# A nanobody against a gamma-crystallin M3-like protein

The binder covers an exposed strand edge and the neighbouring hydrophobic surface of a gamma-crystallin M3-like protein from Euteleosteomorpha. All structures and outcomes here come from computation and remain unverified by experiment.

Target: MTSSSMNMGRVVFFEDRNFQGRSYESSSDCADMSSYLNRCQSCKVERGCFMVYDRTNYMGNQFFLKRGDYSDYQSMMGMSDCIKSCRMIPMVSTQPITAQH

Starting nanobody: QVQLQESGGGLVQAGGSLRLSCAASERLDSFDVVGWFRQGPGKEREFAAAILRVSGSAYYADSVKGRFTISRDNDKNTVYLQMNSLKPDDTAVYYCAADRHRGAIDINKASSYNYWGQGTQVTVSS

The predicted pose of the binder on its target:
């Protein structure tokens, strides 16, 4: 594994709403979340941003998630299916201090 | 209030190219996502391309991937859609759309975007 990234993202997906049930953590891309969870109804984006998809292999609708907690994202985003794949959105920030208030 | 104004539409022959512009009345970098939708005759408005503020990453509908390129110029407060290898099926009114959603947004769905331009007609002749 040739990862040099200390800047990997972090997202935790949960089977049930409100961060309940089994969970799966991803630091980058996942082409098929059904390999890890039977369903996914909540998630927390803890580092970075993620694009999540309602089909495997980065297909279907594309949901842009910023850092934050999504206690029932299907209801919030109008998804008919749960998230099936995800990929990290590469960050282009070069000066974190410039993001101050 | 936010205003988006598209320009650059017109008539072009199949195989040709066209560049659309979307000028924003507010700073472009105040939007989390800016995108292009299109509506062909008798069809629903469909996603074409979007560009994210946080990364500058671009996302495309499968039907335009490899032919269309979205980009932005923050100094000019403008988003561009470069359309190459145009086909008659690309004939549509093209709309610029933008949003400031906190948290999550489905970038493929028109209903996710709160700010819209008036549209510019692109007609591709055979």

Numbering runs sequentially along each chain, not by an antibody scheme. The binder's CDR3 pairs its backbone with target Gln62 and Phe64, CDR2 covers target Met51, Phe64 and Ile89, and Asp32 in CDR1 forms a salt bridge with target Lys66. Each variant is built on the best design so far, called the parent.

## CDR2 and CDR3 along the strand

It seems that L52I/G103D/I107L, placed in the parent, is unfavorable to predicted binding. In the parent, Leu52 rests against target Phe64 and Ile89, Gly103 makes backbone hydrogen bonds to target Lys66 and Tyr70, and Ile107 pairs with target Gln62. The variant cannot be placed reliably, so the cause is unresolved.

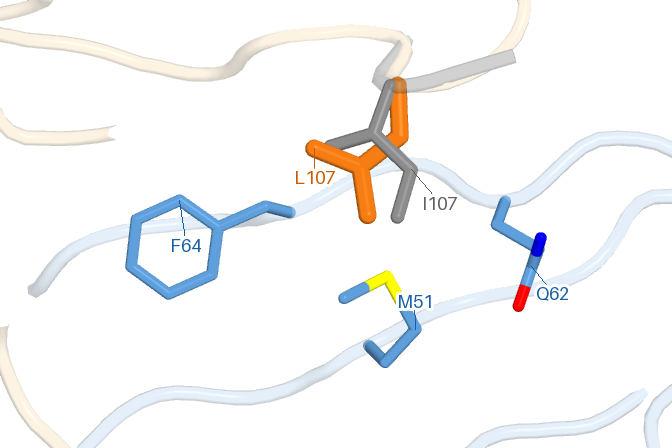
I107L near target Met51, Gln62 and Phe64, with the old side chain gray, the new one orange and target residues blue. Throughout, dashed lines are the polar contacts of just the one model drawn; the text goes by what most predictions agree on, which may be fewer bonds.

Following L52K/S55F/G103N, the binder is expected to hold the target less tightly. Its position becomes uncertain. Lysine brings a charge to Leu52's hydrophobic site, phenylalanine enlarges a serine that only grazes target Ile89, Pro90 and Val92, and asparagine restricts the backbone at Gly103. Any could contribute.

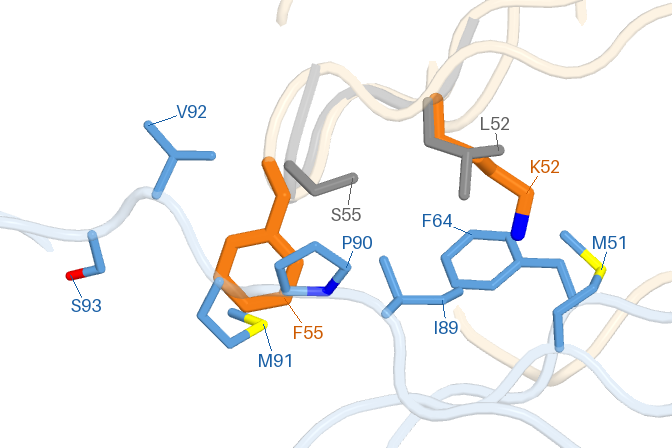
S55F and L52K, laid onto the earlier pose, near target Met51, Phe64, Ile89 and Pro90.

Against the target, H101W/A104V/D106M makes for a worse predicted binder. All three side chains grow: His101 at the fringe of target Lys66, Ala104 against target Tyr70 and Met77, and Asp106 against target Phe63. Crowding is possible, but no dependable arrangement emerges to show it.

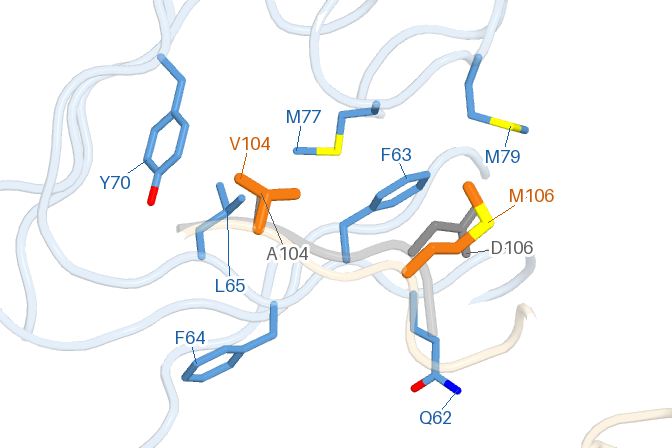
A104V and D106M near target Phe63, Tyr70 and Met77.

G56P/I107R appears roughly inconsequential for predicted binding, and the parent stays. The binder does settle differently, however. Arg107 hydrogen-bonds to the backbone of target Gly21, where Ile107 pairs with Gln62, and position 56 moves from near target Val92 to a backbone hydrogen bond with Lys44. This says little about whether the original site tolerates arginine.

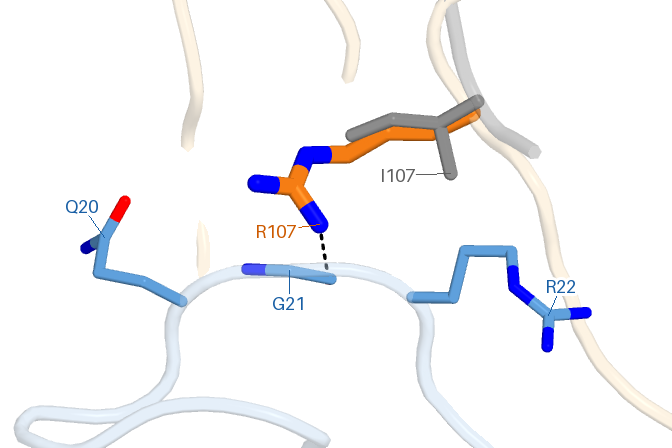
I107R near target Gln20, Gly21 and Arg22, with the old binder laid onto the new pose.

With L52I/G103Y, the binder should bind less tightly in the model, and its placement is unreliable. Isoleucine moves the branch point of the side chain facing target Phe64, while tyrosine adds a ring where Gly103 approaches target Lys66 and Tyr70. Both positions change together again, so their effects cannot be separated.

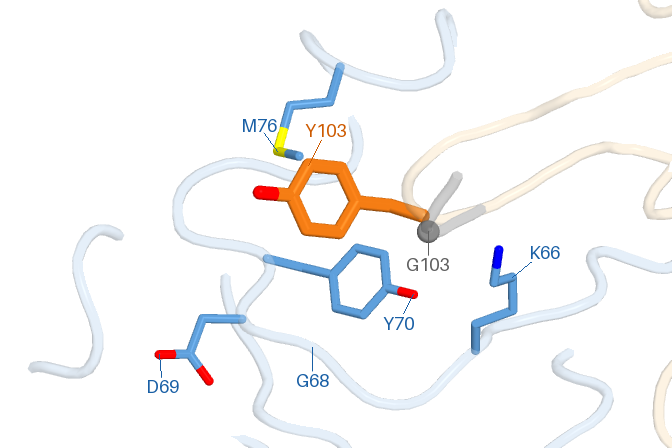
G103Y near target Lys66, Asp69 and Tyr70.

## Around target Tyr70 and Lys66

D99A/A104P makes for a better predicted binder and becomes the parent. Ala104 touches target Tyr70 and Met77, whereas the proline ring also reaches Phe63, Leu65 and Met76. Gly103 loses its hydrogen bonds, and binder Arg53 no longer lies near the like charge of target Lys66. Fuller hydrophobic contact may help, but D99A could also act indirectly, although neither residue at 99 steadily touches the target.

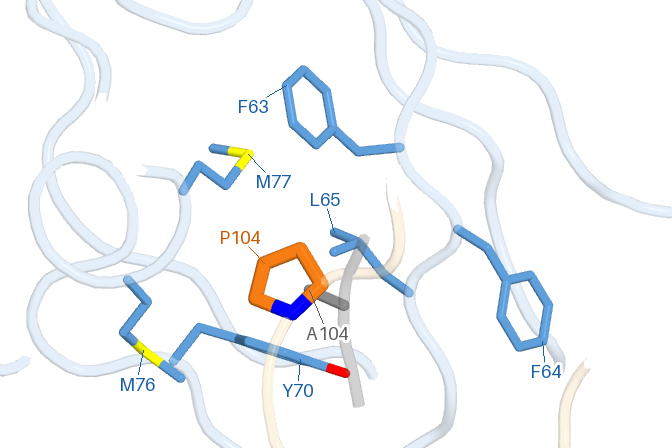
A104P among target Phe63, Leu65, Tyr70, Met76 and Met77.

It seems that D32T/S57G is strongly unfavorable to predicted binding. No trustworthy complex forms in the model. Threonine lacks the charge for Asp32's salt bridge with target Lys66, a plausible cause, though glycine may also loosen CDR2 where Ser57 brushes target Ile89.

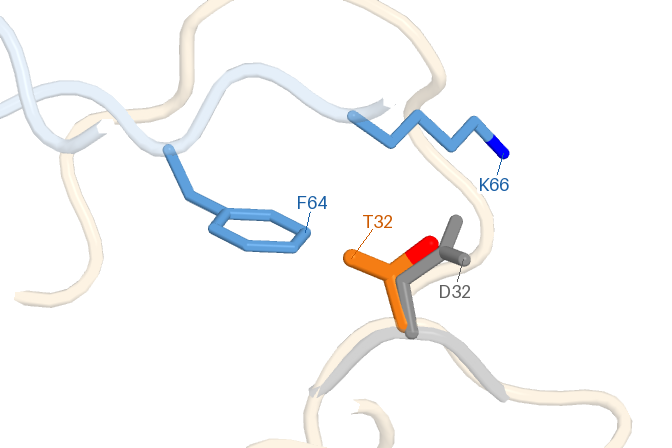
D32T, laid onto the earlier pose, near target Phe64 and Lys66.

Following P104S alone, the binder is expected to bind far less tightly, and its position is no longer defined. Pro104 sits among target Phe63, Leu65, Tyr70, Met76 and Met77. Since the similarly small alanine supports a complex in the starting design, the trouble may be serine's polar hydroxyl in these largely hydrophobic surroundings.

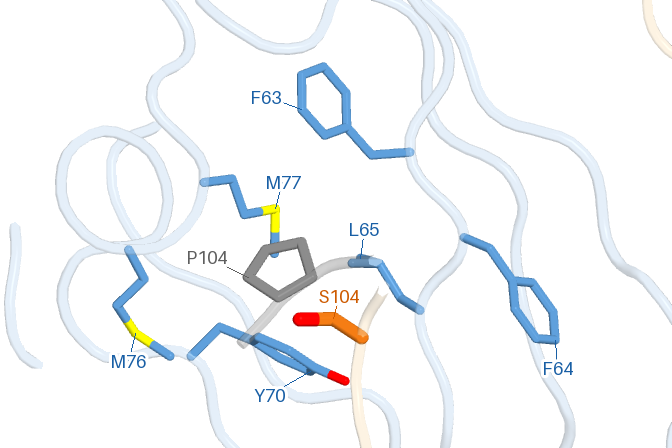
P104S among target Phe63, Leu65, Tyr70, Met76 and Met77.

D32R/S57N makes for a much worse computed binder, again without a reliable placement. Arginine puts a positive charge where Asp32 pairs with target Lys66, so attraction probably turns to repulsion. Asparagine replaces the peripheral Ser57 at the same time, leaving the case for Asp32 suggestive.

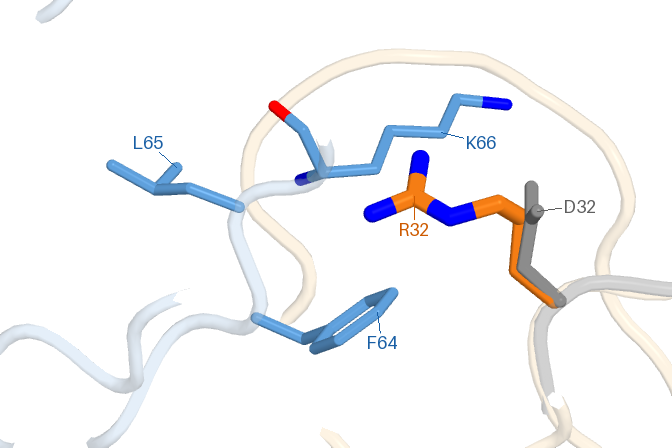
D32R, laid onto the earlier pose, near target Phe64, Leu65 and Lys66.

## The target's Phe64 patch

G56N/I105N/N108L appears highly unfavorable to predicted binding. The model cannot seat this variant with certainty. Ile105 meets target Phe64 through both backbone and side chain, and asparagine makes that site polar. Leucine cannot supply Asn108's hydrogen bond to target Gln62. Both losses seem likelier causes than replacing Gly56, which has no lasting contact.

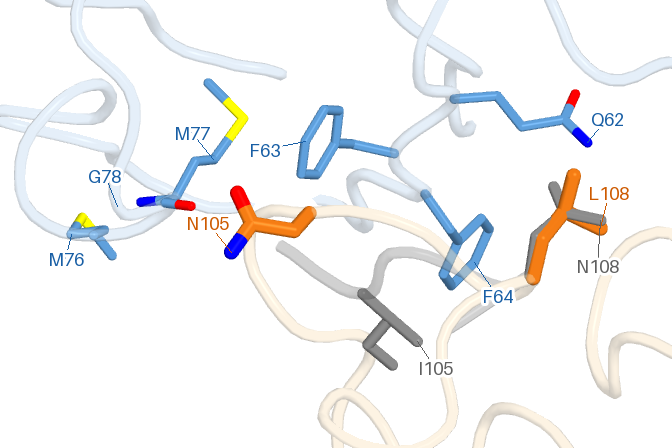
I105N and N108L, laid onto the earlier pose, near target Gln62, Phe63 and Phe64.

After L52N/R102T, the binder is predicted to bind much more weakly, in no well-defined orientation. Asparagine is close to leucine in size but offers a polar amide to target Phe64 and Ile89. That mismatch may matter, as may losing Arg102, although it only skims target Tyr70 and Met76.

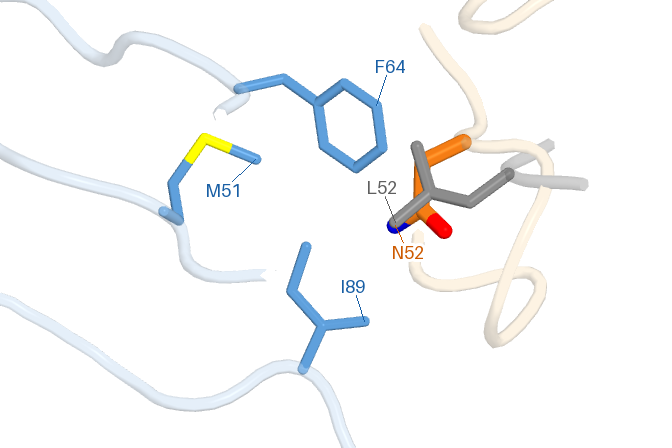
L52N near target Met51, Phe64 and Ile89.

L52F/G56K makes for a far worse predicted binder, also of uncertain placement. Phenylalanine keeps position 52 hydrophobic but may be too bulky beside target Phe64 and Ile89. Lysine removes glycine's backbone freedom at 56, which could also disturb CDR2.

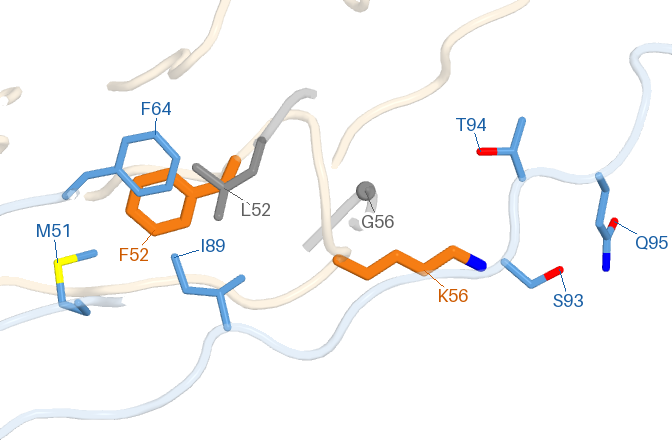
L52F and G56K near target Phe64, Ile89, Ser93 and Thr94.

## CDR3 from target Asn61 to Met77

It seems that D106N is strongly favorable to predicted binding, and this variant becomes the parent. Asn106 keeps the aspartate's contact with target Phe63 and adds a hydrogen bond to target Asn61. The amide has nearly the same shape but can donate hydrogen bonds, and it probably costs less to bury beside an aromatic ring than a charge does.

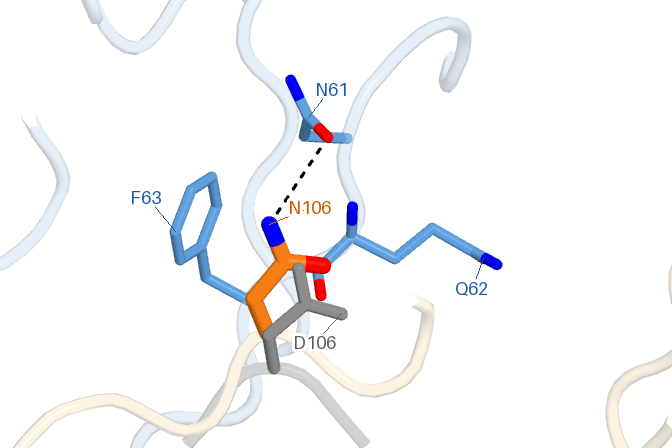
D106N near target Asn61, Gln62 and Phe63.

Following Y59T/I107K, the binder is expected to bind far less tightly and cannot be positioned dependably. In the parent, Tyr59 and Ile107 both lie against target Met51, and Ile107 also pairs with Gln62. Shortening one and charging the other probably strips away hydrophobic cover.

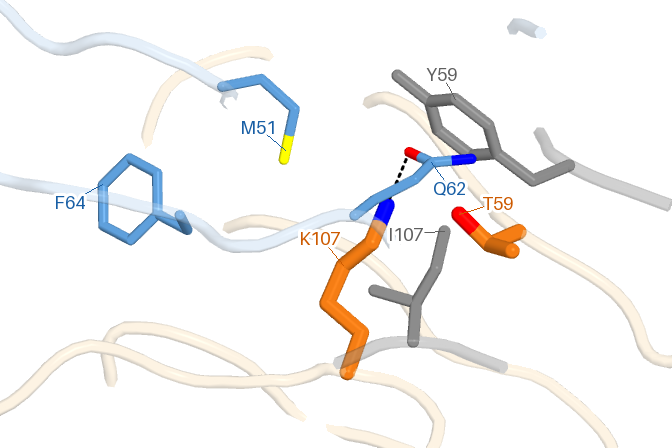
I107K and Y59T near target Met51, Gln62 and Phe64.

R102S/N106Y makes for a much worse predicted binder. The contacts do not explain it. Tyr106 still hydrogen-bonds to target Asn61 and lies against Phe63, Ser102 grazes target Lys66 and Tyr70 as arginine does, and Ile107 even gains contact with target Phe64.

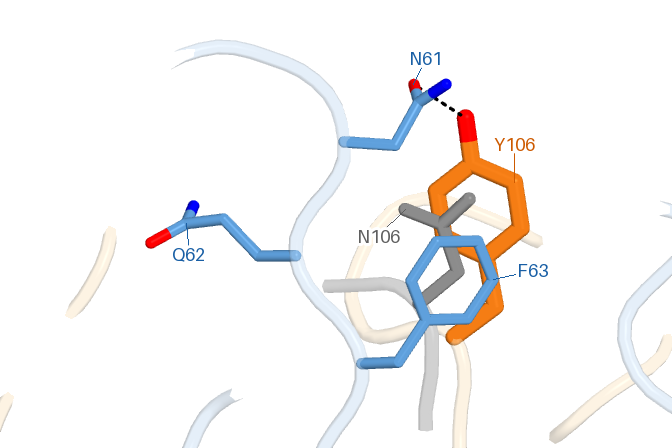
N106Y near target Asn61, Gln62 and Phe63.

R53S/H101S/P104A appears favorable to predicted binding and is carried forward. The restored Ala104 gives up proline's contacts with target Leu65, Tyr70 and Met76, keeps Met77, and forms a backbone hydrogen bond with target Ser75. Ser101 retains histidine's backbone bond to target Lys66, while Asn106 and Asn108 nestle against target Asn61 and Gln62, respectively. Position 53 has no steady contact before or after, though R53S removes a positive charge. CDR3 may sit better overall, but no one substitution can take the credit.

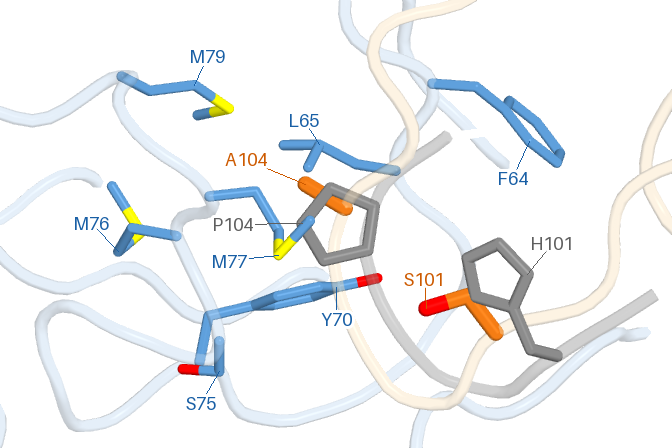
P104A and H101S near target Leu65, Tyr70, Ser75 and Met77.

With R102D/N106T, the binder is predicted to bind less tightly. Thr106 still touches target Phe63 but loses target Asn61, perhaps because it is too short. Asn108 picks up a hydrogen bond to Asn61 while losing its close fit against target Gln62, and Ile107 gains target Met51. The charge reversal at 102, whose light contact shifts from target Tyr70 to Lys66, may also contribute.

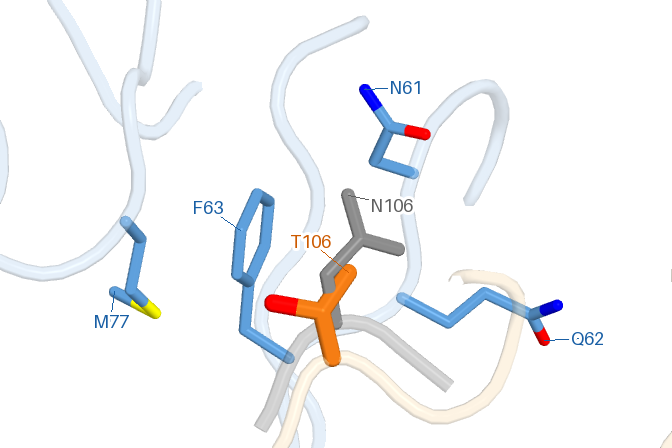
N106T near target Asn61, Gln62 and Phe63.

## The whole interface

The best design carries R53S/D99A/H101S/D106N. It is predicted to bind far better than the start, with a confidently modelled interface.

Final nanobody: QVQLQESGGGLVQAGGSLRLSCAASERLDSFDVVGWFRQGPGKEREFAAAILSVSGSAYYADSVKGRFTISRDNDKNTVYLQMNSLKPDDTAVYYCAAARSRGAININKASSYNYWGQGTQVTVSS

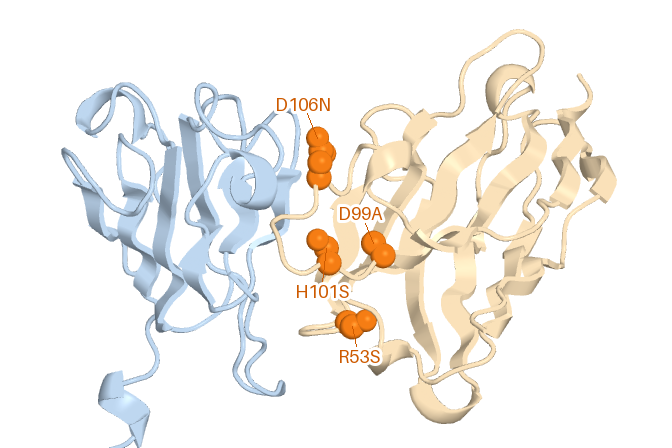
The final complex, with the target pale blue, the binder pale orange and side chains that differ from the start as orange spheres.

## What the target wants

The predictions favor a CDR3 that pairs with the target's strand edge, through the backbones of Ile105 with target Phe64 and Ile107 with target Gln62. Neutral amides suit the neighbouring sites: Asn108 by target Gln62, and Asn106 by target Asn61 and Phe63, the only gain traced to a single substitution. Position 104 appears to need a compact nonpolar residue, alanine or proline, facing target Met77.

The favored design also covers target Phe64, Ile89, Met91 and Met51 with the binder's Leu52, Val54 and Tyr59, and meets target Lys66 with acidic Asp32 and the backbone of Ser101.

The predictions argue most directly against serine at 104 and aspartate at 106. They also discourage removing the charge at 32, making 59, 105 or 107 less hydrophobic, and replacing Leu52, Arg102 or Gly103, though these cautions rest on variants with several substitutions.